# Side-chain substitutions in a minibinder against a HAD family hydrolase

The target is a HAD family hydrolase from Pseudomonadota.

Target sequence: MLNVQAVIFDMDGVLIDSEPLYMEQEQRSYARYGVTLDPTELSKFVGTTQRYMWSVIKQDYALSESLEALMAQHQAQLLSRLDKEPLSAMPGVSALLTLLNNAGIPCAVASSSPRELVDIILRKTQLLTFFKTVVCGDDVTHSKPDPDIFLLAAKRLGIAPEQCLVIEDSHHGVTAAKAAAMRCVGYQNANSGQQNLSAADIRVDHHDQIKQWLCGQ

Starting binder sequence: MSLQSVFIFVLMWFRKKKEENGGNEAADEKAFAKVSEALDIFFETYGYSPEEQKETKAWFRAQ

Co-folded model of the target and the binder:
Amino acid sequence: MLNVQAVIFDMDGVLIDSEPLYMEQEQRSYARYGVTLDPTELSKFVGTTQRYMWSVIKQDYALSESLEALMAQHQAQLLSRLDKEPLSAMPGVSALLTLLNNAGIPCAVASSSPRELVDIILRKTQLLTFFKTVVCGDDVTHSKPDPDIFLLAAKRLGIAPEQCLVIEDSHHGVTAAKAAAMRCVGYQNANSGQQNLSAADIRVDHHDQIKQWLCGQ
Amino acid sequence: MSLQSVFIFVLMWFRKKKEENGGNEAADEKAFAKVSEALDIFFETYGYSPEEQKETKAWFRAQ
């Protein structure tokens, strides 16, 4: 536990409570074209790409806009909203990152999100300068639960996987961290829905608990 | 569309429906039936155990 030489953070649901904002914006994007999806309709898109989802919506609702235009409009609205709205880091995140930086423990981000989105969020929350490297979904071929995103982060930090700690809030993220042979904190974020974090080495609901754990409190 | 995004959507949808229902128990049960149906699609896709399914549904009902 205390032999941690690097910390790798998931972004969404860990550094920032972004997922409710993303989903609200998707609903607004659908509503722009008169489309409202219920839970069972949306659940059928689990594991599919946004491109596939928009292609099905375009077909099912006979939308006249090109697929490219639909996707570009959604992206533009999401980025504009993120740029305009105040964004705050999760409570206790800045204090944890400051402690790690003062202890000389390098930190990285490993996010499934596209780089443009990650960059805006880290700048808006004033967290970017805490991280030696930022690994995004665009940097890897296989997404979580595949371990590659965490292994790439560890490689860029120059730290062996068994000396890394991952902080994650999702079932697939915890699975990826354990598949990477890393220690993992399961962060219980109420706004991320019910996630199976049982494979994590510990579970917490506030970043101060991670700080206490690392300090031997 | 990720697993986490679907769970977040279902949660946000359910909370909104309960707010709109204003404490109407029959309407809340109808909304939860939709949630349960959506979750079953998800559980089948990702192989949740019967215990995990039960716990997940109980958690959503309490929201």
């Amino acid at each position: 536990m205390l032999n941690v030489q690097a910390v790798i953070f998931d972004m969404d649901g860990v550094l920032i409570d972004s997922e409710p904002l993303y989903m609200e914006q998707e609903q607004r994007s659908y509503a722009r074209y008169g489309v409202t999806l219920d839970p069972t309709e949306l659940s059928k898109f689990v594991g599919t790409t946004q491109r596939y989802m928009w292609s099905v919506i375009k077909q099912d609702y006979a939308l006249s806009e090109s697929l490219e235009a639909l996707m570009a409009q959604h992206q533009a609205q999401l980025l504009s909203r993120l740029d305009k709205e105040p964004l705050s880091a999760m409570p206790g995140v800045s204090a944890l990152l400051t402690l790690l930086n003062n202890a000389g423990i390098p930190c990285a981000v490993a996010s499934s999100s596209p780089r443009e989105l990650v960059d805006i969020i880290l700048r808006k929350t004033q967290l970017l300068t805490f991280f030696k490297t930022v690994v995004c979904g665009d940097d890897v071929t296989h997404s979580k639960p595949d371990p590659d995103i965490f292994l790439l982060a560890a490689k860029r930090l120059g730290i062996a996987p068994e000396q890394c700690l991952v902080i994650e809030d999702s079932h697939h993220g915890v699975t990826a961290a354990k598949a990477a042979a890393m220690r993992c904190v399961g962060y219980q974020n109420a706004n991320s829905g019910q996630q199976n974090l049982s494979a994590a080495d510990i579970r917490v609901d506030h970043h101060d608990q991670i700080k206490q754990w690392l300090c031997g409190q | 569309m990720s697993l986490q995004s679907v769970f977040i959507f279902v949660l946000m949808w359910f909370r909104k429906k309960k707010e709109e229902n204003g404490g109407n128990e029959a309407a809340d049960e109808k909304a939860f039936a939709k949630v349960s149906e959506a979750l079953d699609i998800f559980f089948e896709t990702y192989g949740y155990s019967p215990e995990e399914q039960k716990e997940t549904k109980a958690w959503f009902r309490a929201q």

None of these binders has been made or assayed, so every structure and outcome here is a computed prediction.

## Binder helices 1 and 2

Would the I41W variant be expected to bind better or worse than the starting design?

Worse, so the start remains the incumbent. Binder I41, in helix 2, rests against target T40, S43 and K44, whereas the tryptophan cannot be placed reliably. The large ring may not fit there, but its uncertain position makes that a guess.

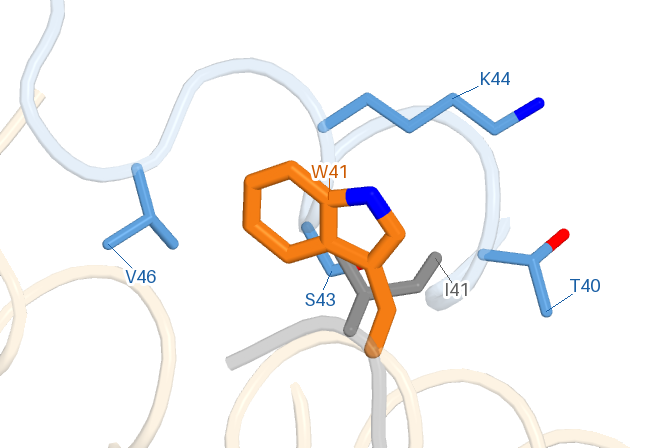
I41W beside target T40, S43, K44 and V46, with the old side chain in gray, the new one in orange and target residues in blue. The close-ups each come from a single predicted structure, whose polar contacts are dashed; the text goes by what most predictions agree on, which may be fewer bonds.

How does the I8Y variant compare with the incumbent?

It is predicted to bind more tightly, and Y8 is carried forward. Binder I8, in helix 1, touches target E19 and S192. Tyrosine keeps E19, gives up S192 and reaches P20, M23 and N191, while binder S5 gains a backbone hydrogen bond to target E19. The ring's broader coverage probably outweighs the contacts lost from binder M12 to target P20 and from binder A38 to target T40.

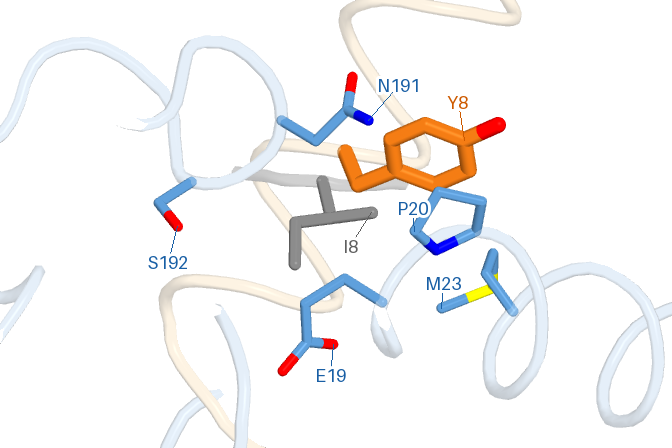
I8Y with target E19, P20, M23, N191 and S192.

Will K34R let the binder engage the target more strongly?

No, less strongly in the prediction, so K34 stays. This helix 2 lysine forms a salt bridge with target D38 and lies against both D38 and P39. Arginine keeps the bridge and adds a hydrogen bond to target T40, but loses the packing, which may matter more here than extra polar bonding.

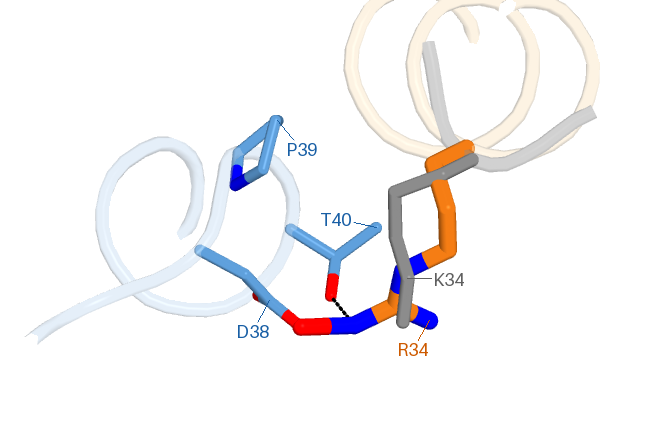
K34R with target D38, P39 and T40.

Does Y8F compromise binding relative to the incumbent?

Yes, predicted binding suffers, and Y8 is retained. Phenylalanine still meets target P20, M23 and N191 but no longer E19, and binder W59 loses touch with target G193. The two side chains differ only by a hydroxyl, so that group appears to contribute, perhaps by helping to seat the ring.

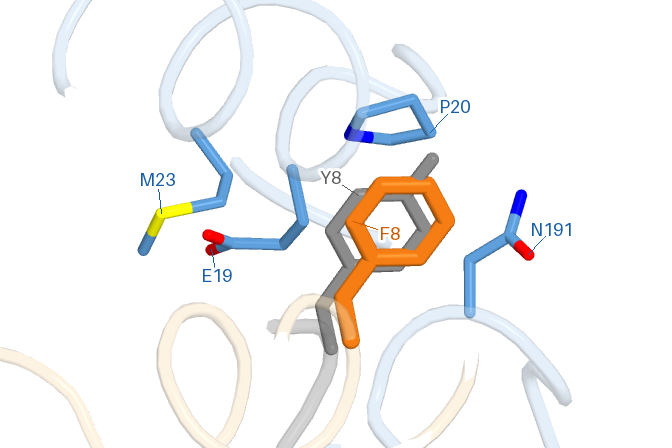
Y8F with target E19, P20, M23 and N191.

Is a variant carrying both F9M and K34A worse at binding than the incumbent?

Yes, it is computed to be worse, and neither substitution is kept. Binder F9, in helix 1, spans target M23, Q27, D38, P39 and L42; methionine trades D38 and P39 for E26 and Y30. Alanine at binder position 34 loses the salt bridge and only grazes target P39. Both changes withdraw from the same patch, a plausible cause, but their effects cannot be separated.

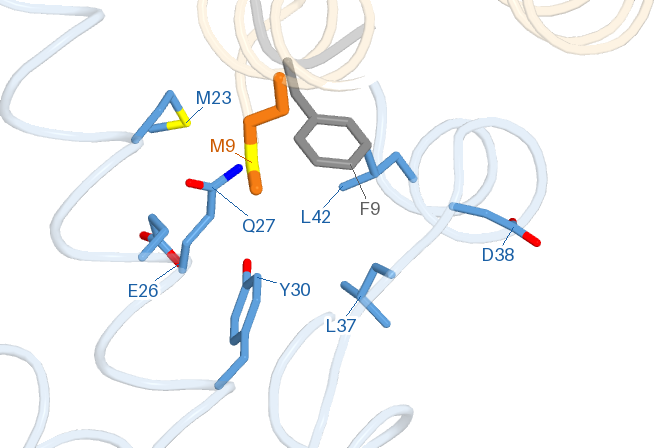
F9M with target M23, E26, Q27, Y30, L37, D38 and L42.

## The binder's N-terminus and the target's loops

Is M1L together with T45K expected to enhance affinity, reduce it or leave it unchanged?

The pair enhances predicted affinity, and both substitutions join the incumbent. At the binder's N-terminus, leucine keeps methionine's contacts with target F45 and M53 and its backbone hydrogen bonds with G47 and T48, while exchanging V46 for L42. In helix 2, binder T45 leans on target V46, whereas the longer lysine donates a hydrogen bond to that residue's backbone. The gain comes even though binder Y8 loses contact with target E19. This round alone cannot apportion the credit.

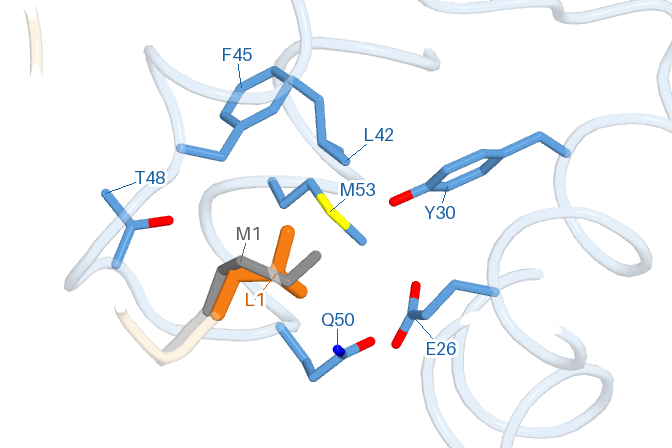
M1L with nearby target residues, including L42, F45, T48 and M53.

Would the Q4E variant bind better or worse than the incumbent?

Neither: predicted binding is about the same, and Q4 stays. Binder Q4, in helix 1, sits against target E19 and S192. Glutamate keeps both and adds a hydrogen bond to S170, but brings negative charge close to target E19 and D169. The new bond and the repulsion may roughly cancel.

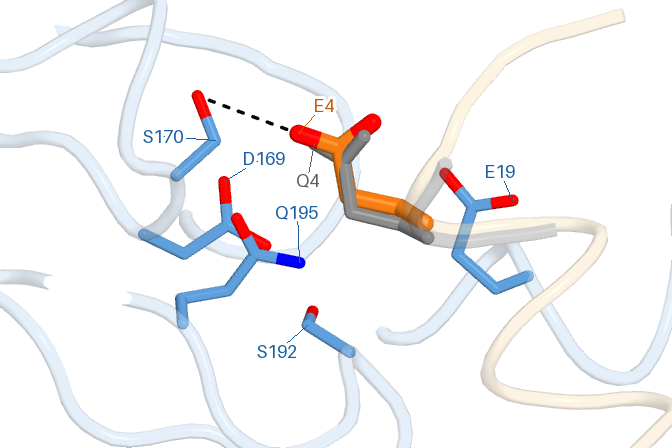
Q4E with target E19, D169, S170, S192 and Q195.

How does the E55S variant bind compared with the incumbent?

It is modelled as binding about equally well and is not adopted. Binder E55, in helix 3, only brushes target Q194, and serine makes no consistent contact with the target. There seems to be little to lose at this peripheral position.

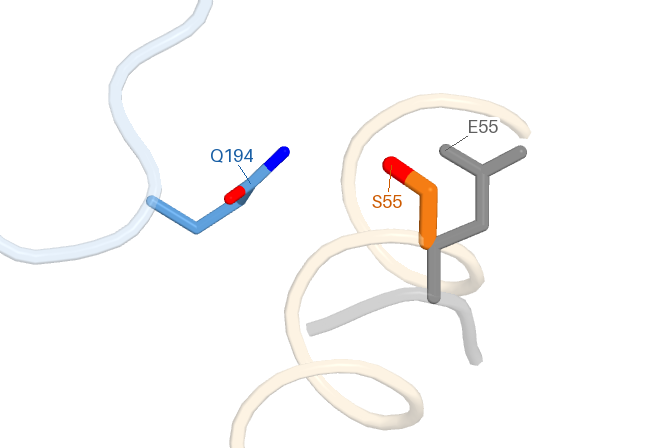
E55S with target Q194.

Will F42V strengthen the binder's hold on the target?

Yes, predicted binding is far stronger, and V42 is carried forward. Binder F42, in helix 2, presses against target S43 and V46, which valine scarcely reaches, so its own contacts do not explain the gain. Elsewhere, binder A38 gains a backbone hydrogen bond to target S43 and binder Y8 recovers target E19, although binder K34 loses its packing against target D38. The smaller side chain may let the helices settle more favorably on the target.

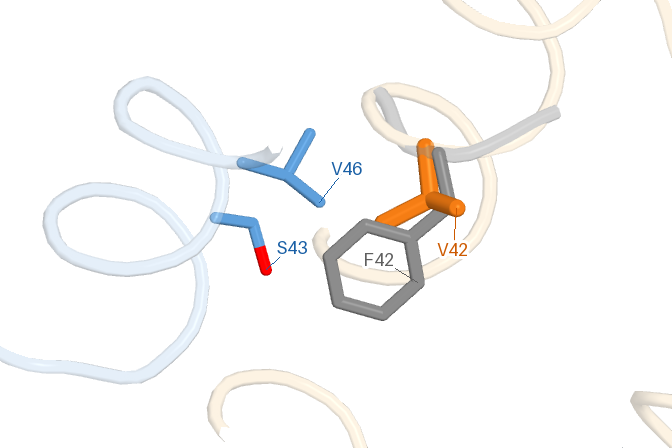
F42V with target S43 and V46.

## The aromatic residues of helix 1 and the chain's tip

Does combining F7H with Y8D compromise binding?

Yes, predicted binding is far weaker, and the incumbent stands. Histidine at binder position 7 keeps target G193 and Q194 but loses S192. Aspartate at position 8 gives up all of tyrosine's packing with target E19, P20, M23 and N191, and puts a like charge beside E19. That makes Y8D the likelier cause, though it is not tested alone.

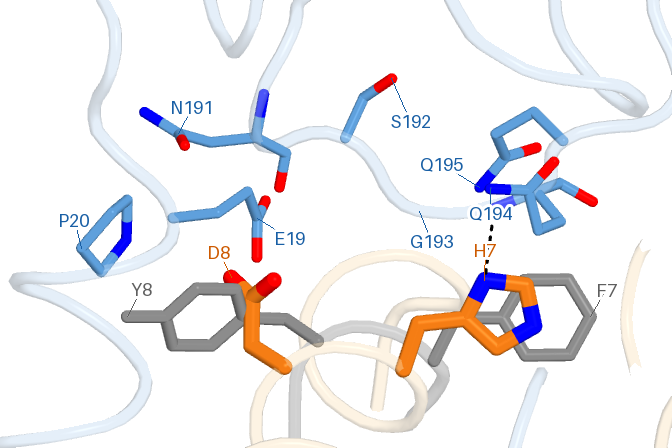
Y8D and F7H with nearby target residues, including E19, P20, N191, S192, G193 and Q194.

Is the L1M variant worse at binding than the incumbent?

No, it is predicted to be equivalent, and L1 stays. Methionine keeps target L42 and F45, swaps M53 for M23 and preserves the backbone hydrogen bonds with G47 and T48. This reversal suggests that T45K supplies the earlier paired gain, with the caveat that the binder now also carries V42.

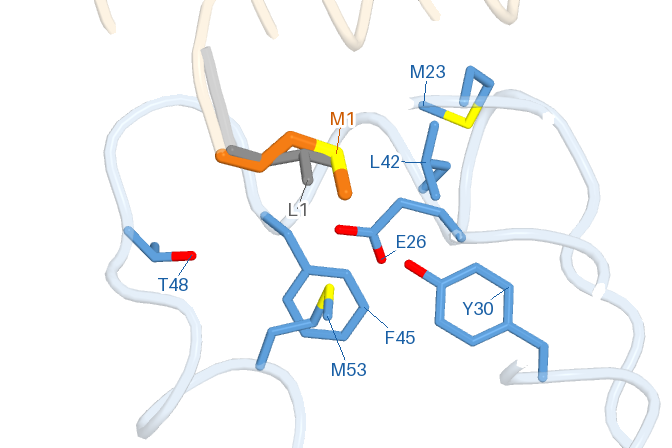
L1M with nearby target residues, including M23, L42, F45, T48 and M53.

Should L1Q with F9N be classed as enhancing, reducing or neutral for affinity?

The pair reduces computed affinity and is set aside. Glutamine at binder position 1 keeps the backbone bonds and gains a hydrogen bond to target E26, but leaves L42. Asparagine at position 9 retains target M23 and L42 while losing Q27, D38 and P39. Binder Y46 also loses its hydrogen bond to the backbone of target G47. Polar amides probably cover this partly hydrophobic surface poorly, though neither substitution can be blamed alone.

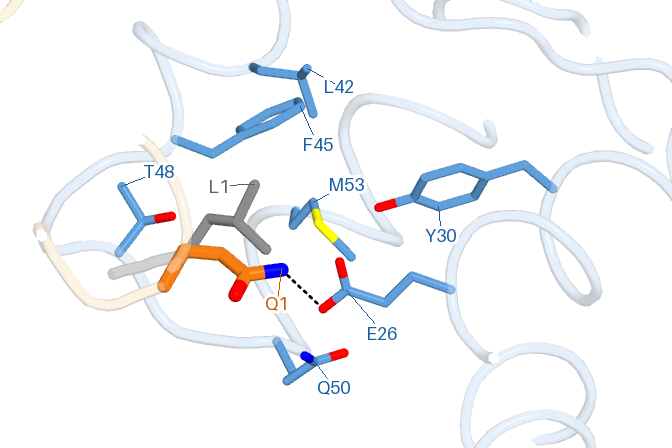
L1Q with nearby target residues, including E26, L42, F45, T48 and M53.

## Around the target's acidic residues

Would Q4E bind better or worse than the incumbent now that V42 is present?

Neither: the prediction is again about level, and Q4 remains. Glutamate preserves glutamine's contacts with target E19 and S192 and adds a hydrogen bond to S170, while sitting near the negative charge of D169. A similar trade-off seems to apply in this background.

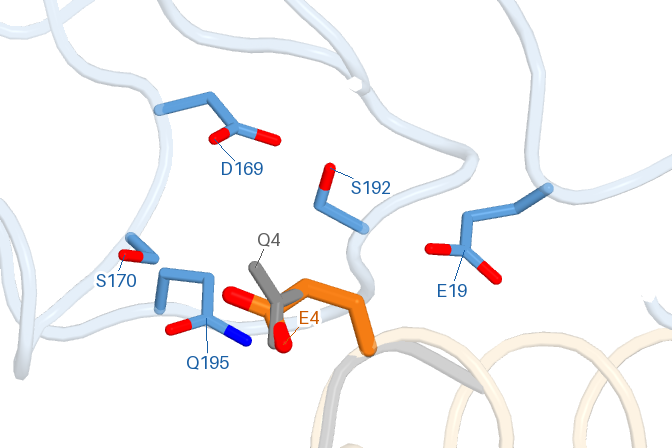
Q4E beside target E19, D169, S170, S192 and Q195.

How does binding by the A38G variant compare with the incumbent's?

It is expected to be much the same, and A38 stays. Removing this helix 2 methyl group loses a contact with target P39 but leaves the backbone hydrogen bond to target S43. Binder V10 now touches P39 and binder E37 hydrogen bonds to target T40, which may compensate.

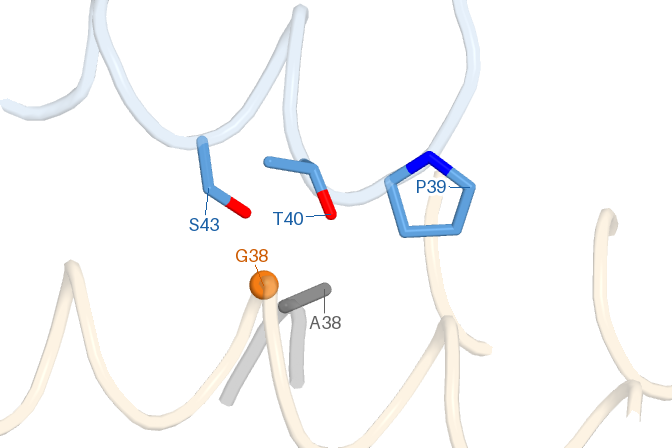
A38G with target P39, T40 and S43.

Will K34L let the binder engage more strongly?

No, about as strongly according to the prediction, so K34 is kept. Leucine forfeits lysine's salt bridge with target D38 but lies against D38, P39 and T40. Since arginine keeps the bridge and fares worse in its earlier round, close packing appears at least as useful here as positive charge.

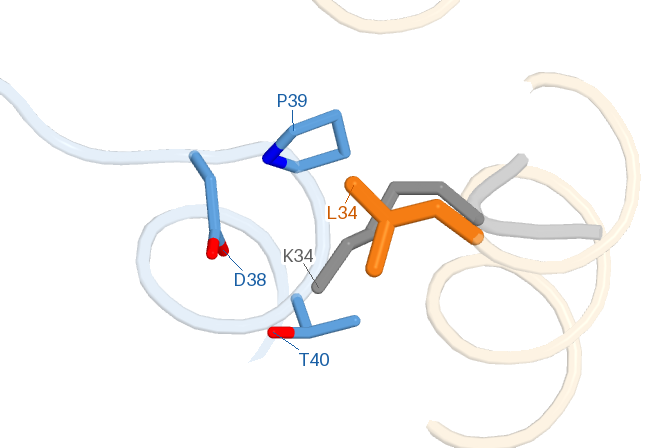
K34L with target D38, P39 and T40.

Does Q4L compromise binding relative to the incumbent?

Yes, modelled binding weakens, and Q4 is retained. Leucine keeps glutamine's contacts with target E19 and S192 and adds S170 and Q195. Those neighbors are all polar, so the likely cost is covering them with a side chain that cannot form hydrogen bonds, as both glutamine and glutamate can.

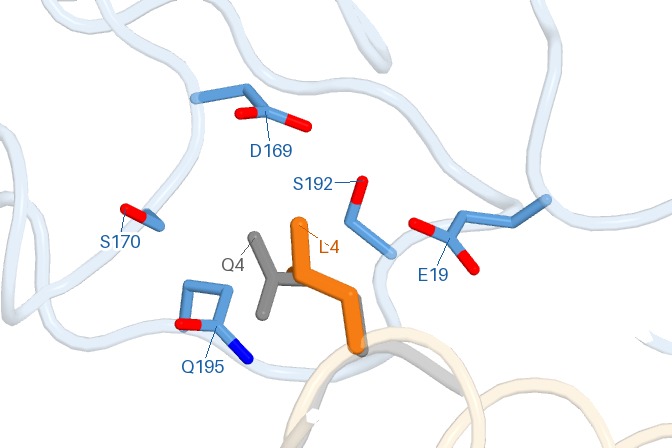
Q4L with target E19, D169, S170, S192 and Q195.

## The whole interface

The best design in the series carries M1L, I8Y, F42V and T45K. It is predicted to bind far better than the start, and its interface is modelled with confidence.

Final binder sequence: LSLQSVFYFVLMWFRKKKEENGGNEAADEKAFAKVSEALDIVFEKYGYSPEEQKETKAWFRAQ

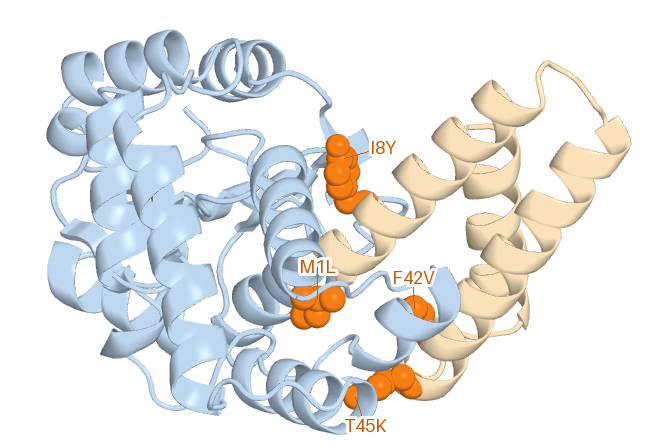
The final complex, with the target in pale blue, the binder in pale orange and the side chains that differ from the start as orange spheres.

On binder helix 1, the predictions favor tyrosine at position 8, lying across target E19, P20, M23 and N191, over isoleucine or phenylalanine. The flanking F7 and F9 seem worth keeping, although they are changed only in paired substitutions. Position 4 favors a polar side chain. Position 1 accepts leucine or methionine, with its backbone bonded to target G47 and T48.

On binder helix 2, they favor isoleucine at 41, the compact valine at 42 and probably lysine at 45, which reaches the backbone of target V46. Position 34 accepts lysine or leucine, both of which touch target P39. Glycine is tolerated at 38, as is serine at 55 in helix 3.

The predictions argue against tryptophan at binder position 41, phenylalanine at 42, arginine at 34, leucine at 4 and, most likely, an acidic residue at 8. Against this target, an aromatic ring appears to pay off beside P20 and M23, while less bulk is favored beside S43 and V46.